Researcher: The target is a cysteine-rich CPCC domain-containing protein from Actinomycetes: MVSAHQDADVTFMMVRGSAEHGPYRCPCCGFITLAERGAYEICTVCRWEDDGQDEHDAGDVHGGPNRGLSLRQARRNFDEFGACDERGVQFSRPPLPEQHPDSGTPYGIGTLYSGT

The starting binder is a 124-residue nanobody: EVQLVESGGGLVQPGGSLTLSCAASGFTISSQYTAWYRQAPGKKRELVAGIGRKGRTFYMDSVKGRFTISRDNAKNSVYLQMNSLRAEDTAVYYCATILRYRTPSGSRGHLYLWGQGTLVTVSS

Where do they meet?

Modeller: The binder's CDR1 and CDR2 loops lie against a mostly helical stretch of the target that includes Glu80, Phe81, Glu86 and Val89. CDR3 reaches the target's Cys29, Phe31, Phe78 and Asp79 and runs alongside its C-terminal tail, while framework side chains cover target Pro94. Numbering is sequential along each chain and follows no antibody scheme. Every structure and binding effect here is computed, and none is measured.

Researcher: The first round is Arg56Lys. Which binds more strongly, the variant or its parent, the best design so far?

Modeller: The variant is predicted to be stronger, and it becomes the parent. In CDR2, Arg56 forms a salt bridge with target Glu86. Lysine keeps the bridge and also rests against the glutamate, so the shorter cation may fit better. The pose shifts too: CDR1 loses contacts with target Gly108 and Ile109, and binder Tyr101 meets target Leu112. The benefit may therefore not be purely local.

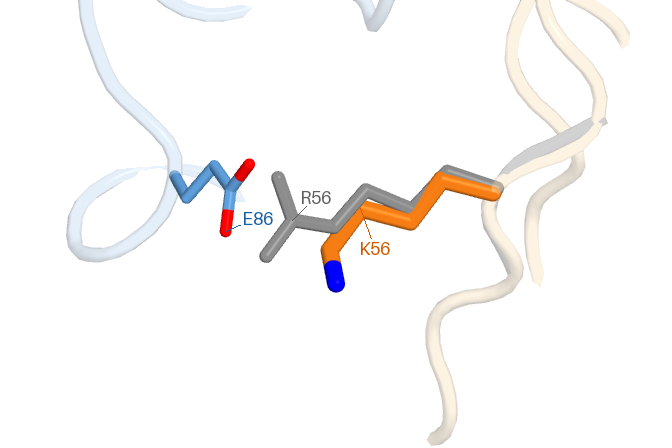
Arg56Lys near target Glu86, with the old binder laid onto the new pose; in close-ups the old side chain is gray, the new one orange and target residues blue. The close-ups each come from a single predicted structure, whose polar contacts are dashed; the description keeps to bonds found in a majority of the models.

Researcher: How would Ser31Asn change engagement with the target?

Modeller: It leaves modelled engagement about the same, so the parent stays. Ser31, in CDR1, has no steady partner. Asparagine only grazes target Ser114, and binder Arg100 picks up target Gly115, but these touches at the end of the tail seem to add little.

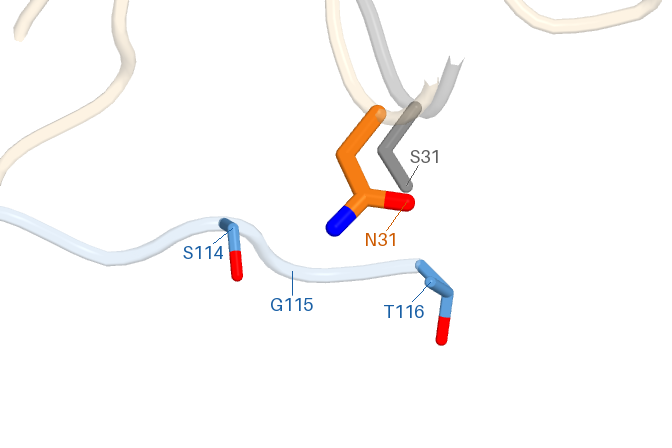
Ser31Asn with target Ser114, Gly115 and Thr116.

Researcher: If Ser31Leu were the only difference from the parent, would binding remain the same?

Modeller: Yes, it is predicted to, and serine stays. Leucine finds no steady contact either, although the pose moves and binder Tyr101 leaves target Leu112. A hydrophobic side chain generally needs a surface to bury against, and this one apparently finds none.

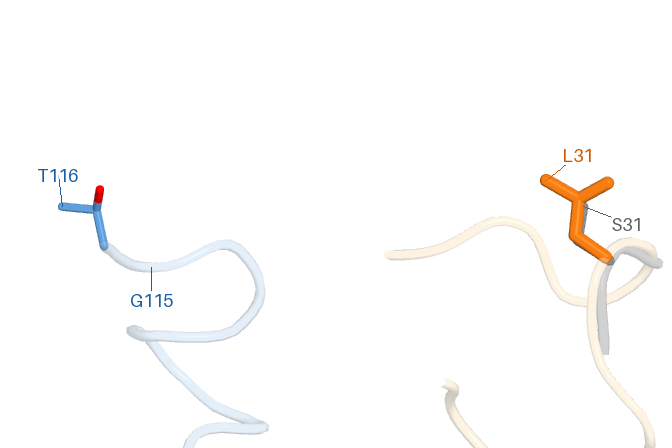
Ser31Leu with target Gly115 and Thr116.

Researcher: What does Arg53Thr do to recognition of the target?

Modeller: Predicted recognition improves, and the mutation is carried forward. Both residues at this CDR2 position lie against target Glu80 and share a backbone-to-backbone hydrogen bond with it. Other hydrogen bonds to Glu80, from the binder's backbone at 53 and 54, disappear, so the contacts do not explain the gain. Possibly the compact, branched threonine suits the loop's shape.

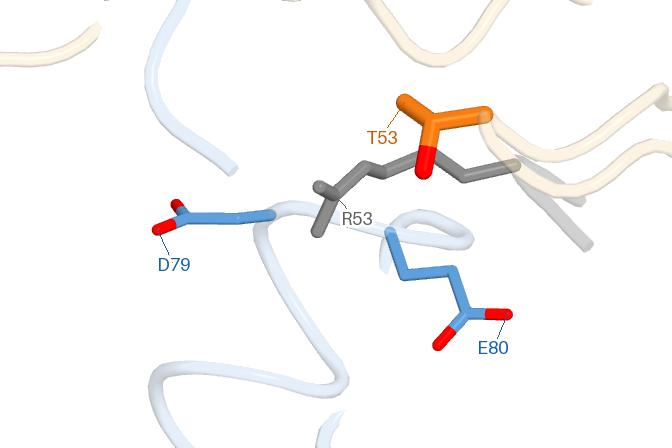
Arg53Thr with target Asp79 and Glu80.

Researcher: Is the Arg108Met variant predicted to bind more strongly?

Modeller: No, it comes out comparable and is not kept. In the starting design this CDR3 arginine has a salt bridge with target Asp79, but in the present parent it only brushes target Arg25 and Tyr113. Methionine makes no steady contact, and there seems to be little to lose.

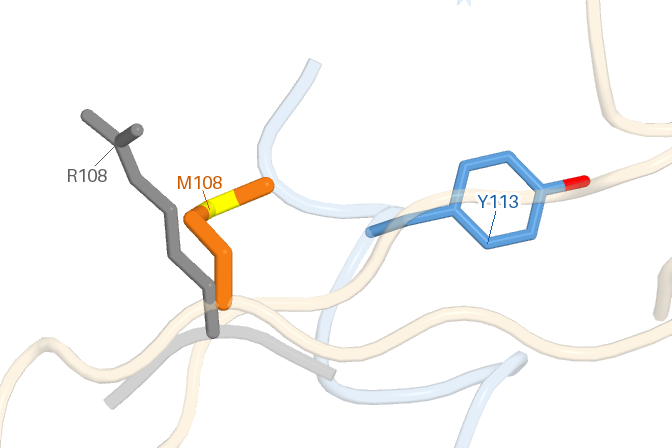
Arg108Met with target Tyr113.

Researcher: If we introduce Arg100Pro, should we expect the binder to improve?

Modeller: No, expect no meaningful change, and the parent stands. The target's tail now lies differently along CDR3 than at the start, so Arg100 touches target Tyr113 and pairs with its backbone, besides forming a salt bridge with target Asp79. Proline has neither the charge nor a backbone NH, and only skims target Leu112 and Gly115. Binder Arg108 gains a backbone hydrogen bond to target Arg25, which may compensate, but the contacts leave this tolerance largely unexplained.

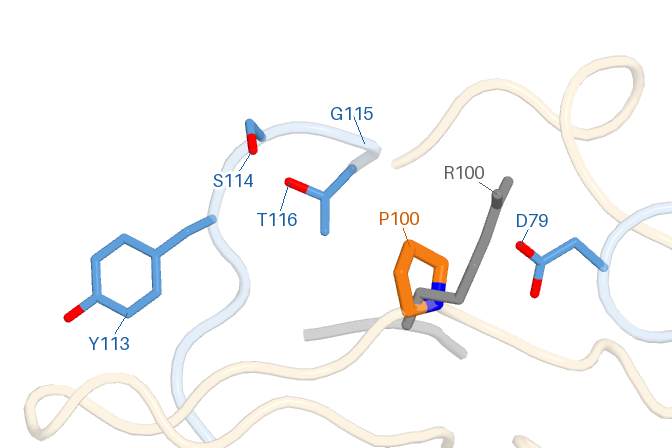
Arg100Pro with target Asp79 and Tyr113 through Thr116.

Researcher: Rank Tyr33Glu against the parent. Which binds more strongly?

Modeller: The parent, by a large predicted margin. Tyr33 in CDR1 lies across target Glu80, Phe81 and Gly82, whereas the glutamate variant cannot be placed on the target with any confidence. The mutation removes a broad ring and would bring negative charge near target Asp79 and Glu80. Lost packing and repulsion are both plausible causes, and this round cannot separate them.

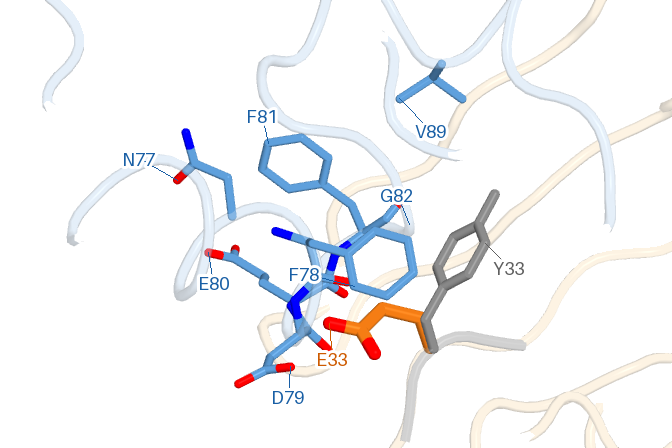
Tyr33Glu laid onto the parent's pose, with target Asn77 through Gly82 and Val89.

Researcher: How would Arg102Ile alter engagement?

Modeller: Computed engagement is essentially unchanged, so arginine stays. Isoleucine preserves this CDR3 position's backbone pairing with target Thr111 and its contact with target Tyr113, which suggests that neither needs the charge. Binder Tyr101 and Leu111 gain contacts with target Thr105 and Tyr107 respectively, without evident benefit.

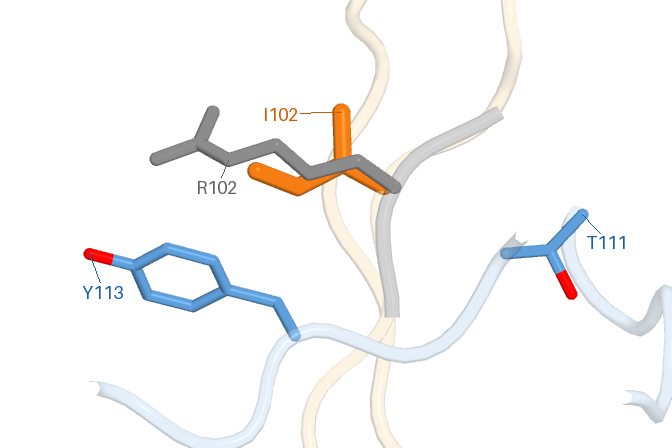
Arg102Ile with target Thr111 and Tyr113.

Researcher: With Lys54Tyr as the only difference, would binding stay the same?

Modeller: No, it is predicted to decrease, and the mutation is dropped. Lys54 in CDR2 rests on target Glu80 and forms a salt bridge with it. Tyrosine keeps the contact without the charge pairing, the pose shifts, and binder Arg100 loses its bridge to target Asp79. The cost could come from accommodating a bulky ring, so the missing charge need not be the cause.

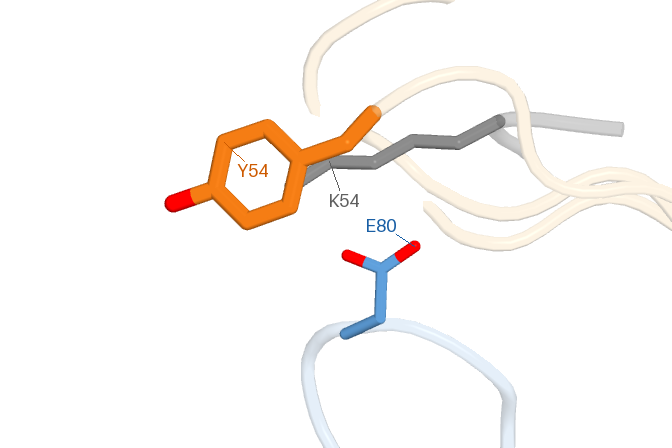
Lys54Tyr with target Glu80.

Researcher: Can you help me understand how Arg102Gln affects recognition?

Modeller: Recognition looks essentially the same in the model, and the parent is retained. Glutamine holds the backbone bond to target Thr111 but gives up the contact with Tyr113. Elsewhere, binder Gln32 bonds to the backbone of target Ser114, and binder Leu111 meets target Tyr107. Arginine, isoleucine and glutamine all share the backbone pairing, which may be why the side chain matters little.

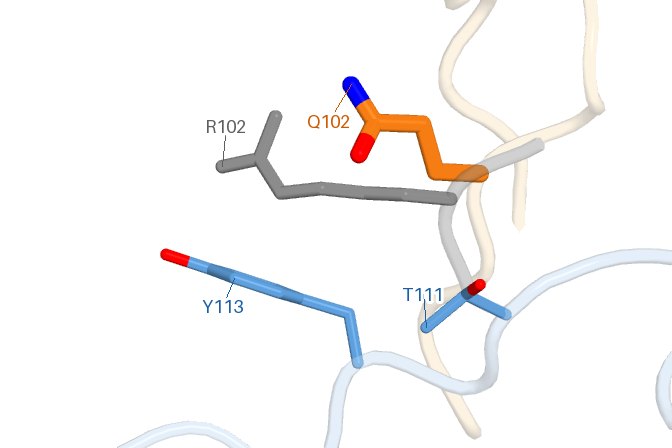
Arg102Gln with target Thr111 and Tyr113.

Researcher: Is Lys54Leu predicted to bind more strongly than the parent?

Modeller: No, it appears comparable, so lysine remains. Leucine still leans on target Glu80 but cannot form the salt bridge. That makes the bridge look dispensable, and points to tyrosine's shape or the accompanying shift in pose as the likelier reason for its decline.

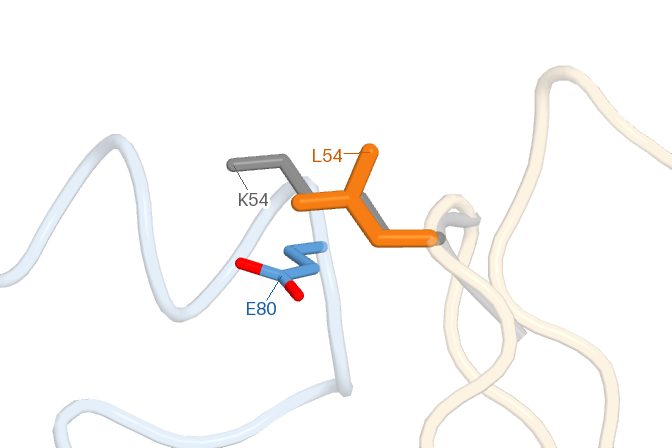
Lys54Leu with target Glu80.

Researcher: Should we expect an improvement from Ser31Ala?

Modeller: No, expect no real change, and it is not adopted. In this parent Ser31 touches target Ser114, and alanine loses that contact. Binder Arg100 also loses its bridge to target Asp79, while binder Arg108 gains a backbone bond to target Arg25. With asparagine, leucine and alanine all neutral, position 31 seems to contribute little.

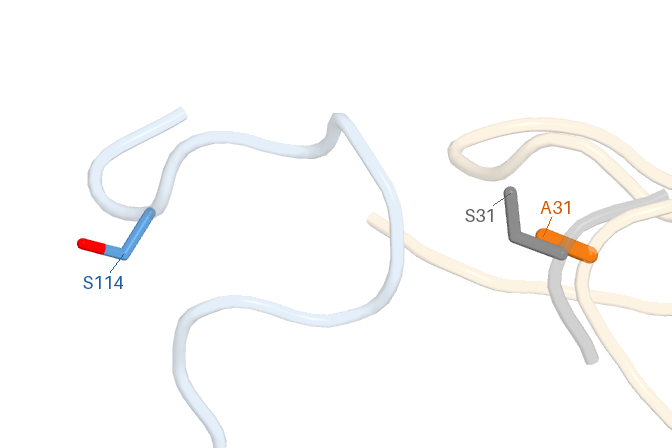
Ser31Ala with target Ser114.

Researcher: Which binds more strongly, Gln32Phe or the parent?

Modeller: The variant is predicted to be stronger and takes over as parent. Gln32 in CDR1 makes a hydrogen bond to the backbone of target Tyr113. Phenylalanine trades it for packing against Tyr113 and Ser114. Burying a ring against the tail probably offers more than a polar bond for which water competes.

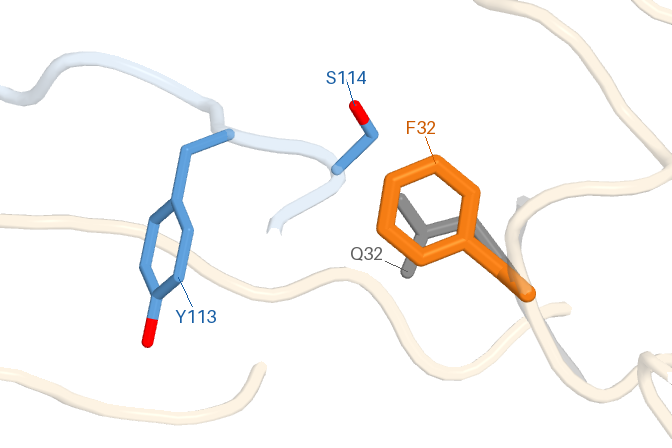
Gln32Phe with target Tyr113 and Ser114.

Researcher: How would Ile98Phe change engagement?

Modeller: It weakens predicted engagement, so isoleucine stays. Ile98 in CDR3 sits against target Phe78. Phenylalanine keeps that contact and reaches target Gly82, and binder Arg100 gains a bond to the backbone of target Asp79. However, binder Tyr101 and Tyr112 lose their packing against target Asp102 and Val45 respectively. The larger ring may crowd this spot and unsettle the rest of the loop.

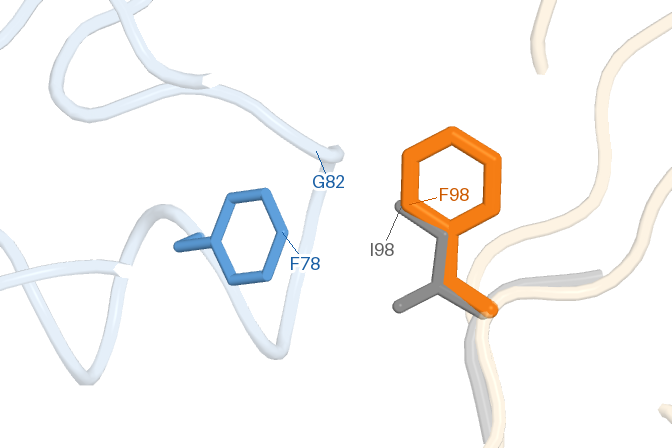
Ile98Phe with target Phe78 and Gly82.

Researcher: If Tyr33Phe were the only change, would binding remain the same?

Modeller: Yes, according to the prediction, and tyrosine is retained. Phenylalanine covers the same target residues, Glu80, Phe81 and Gly82, while binder Arg108 adds a bond to the backbone of target Thr116. Set beside the glutamate result, this suggests that the ring does the work and the hydroxyl is optional.

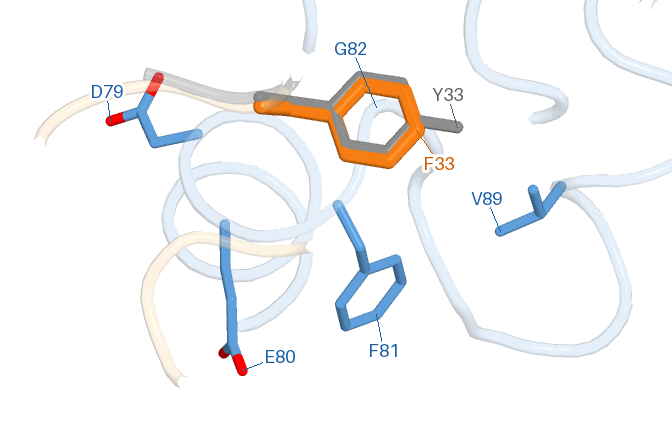
Tyr33Phe with target Asp79 through Gly82 and Val89.

Researcher: What is the effect of Tyr101Leu on recognition?

Modeller: Modelled recognition is much the same, and the parent stays. Tyr101 in CDR3 hydrogen-bonds to target Asp102 and lies against both it and Leu112. Leucine gives up Asp102 but touches target Gly110 and Leu112, and binder Arg108 gains a salt bridge with target Asp79. Hydrophobic contact with the tail may suffice here, or the gains and losses may cancel.

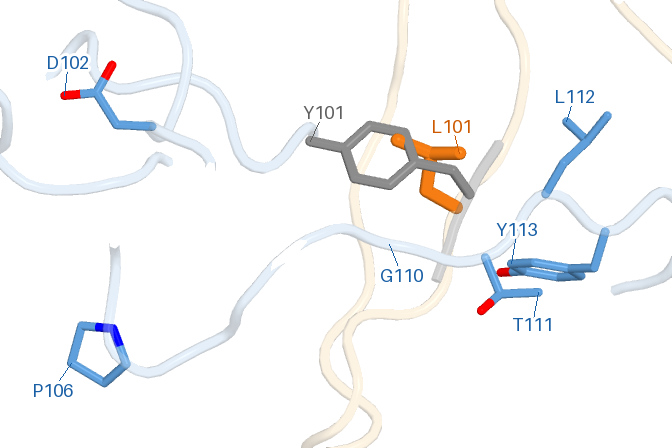
Tyr101Leu with target Asp102, Pro106 and Gly110 through Tyr113.

Researcher: Is the Phe58Lys variant predicted to bind more strongly?

Modeller: No, it is predicted to bind more weakly and is set aside. Phe58 in CDR2 spans target Phe81, Glu86 and Val89. Lysine still touches Phe81 and forms a salt bridge with Glu86, but both this position and binder Leu47 lose Val89. At target Glu80, binder Thr53 rearranges its hydrogen bonds and Lys54 loses its packing. A new charge pair apparently cannot make up for the lost hydrophobic cover.

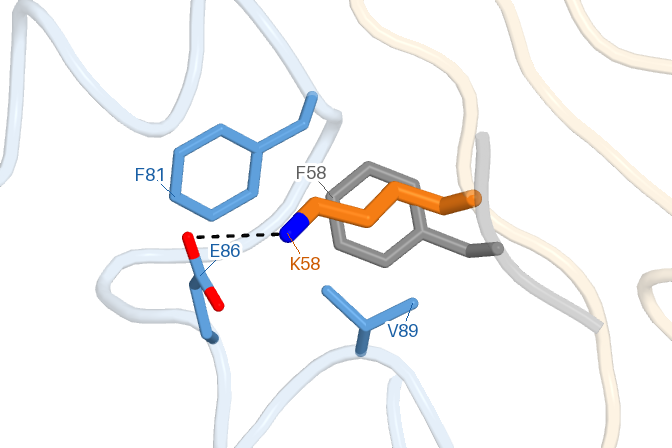
Phe58Lys with target Phe81, Glu86 and Val89.

Researcher: If we introduce Phe58Ile, should we expect improvement?

Modeller: No, expect a decline, so phenylalanine stays. Isoleucine reaches target Phe81 and Val89 but not Glu86, and the pose shifts. Binder Leu47 again leaves Val89, Lys54 stops packing against target Glu80, and Thr53 swaps its backbone pairing with Glu80 for another hydrogen bond. Since both replacements disturb the same neighbours, the broad, flat ring probably helps seat this face of the binder in a way that hydrophobicity alone does not.

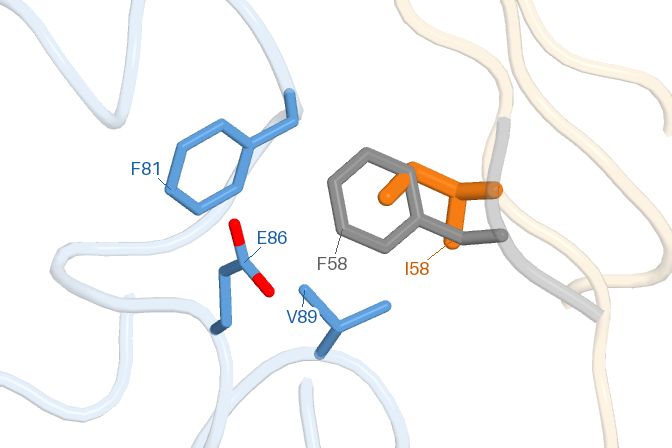
Phe58Ile with target Phe81, Glu86 and Val89.

Researcher: Which design ranks highest overall?

Modeller: The one carrying Gln32Phe/Arg53Thr/Arg56Lys. It is predicted to bind far better than the start, and its interface is modelled with confidence. Its sequence is: EVQLVESGGGLVQPGGSLTLSCAASGFTISSFYTAWYRQAPGKKRELVAGIGTKGKTFYMDSVKGRFTISRDNAKNSVYLQMNSLRAEDTAVYYCATILRYRTPSGSRGHLYLWGQGTLVTVSS

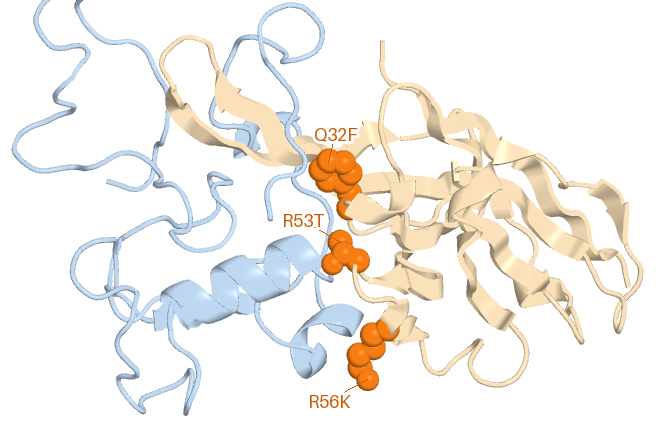
The whole final complex, with the target pale blue, the binder pale orange and the side chains of Gln32Phe/Arg53Thr/Arg56Lys as orange spheres.

Researcher: What does this target want from a binder?

Modeller: The predictions favor aromatic cover over the target's stretch from Glu80 to Val89, with tyrosine or phenylalanine at binder position 33 and phenylalanine at 58. They also favor phenylalanine at 32 against target Tyr113, isoleucine over a larger ring at 98 against target Phe78, threonine at 53 beside target Glu80, and lysine at 56 paired with target Glu86.

Binder His110 contacts target Cys29, Phe31, Phe78 and Asp79, and binder Tyr37, Tyr112 and Trp114 gather around target Pro94, though no round tests them. Binder positions 31, 100, 101, 102 and 108 tolerate the replacements tried without gaining from them.

The predictions argue against glutamate at 33 above all, and also against tyrosine at 54, phenylalanine at 98, and lysine or isoleucine at 58. Several salt bridges come and go with little computed effect, so a side chain's fit looks a better guide here than added charge pairs.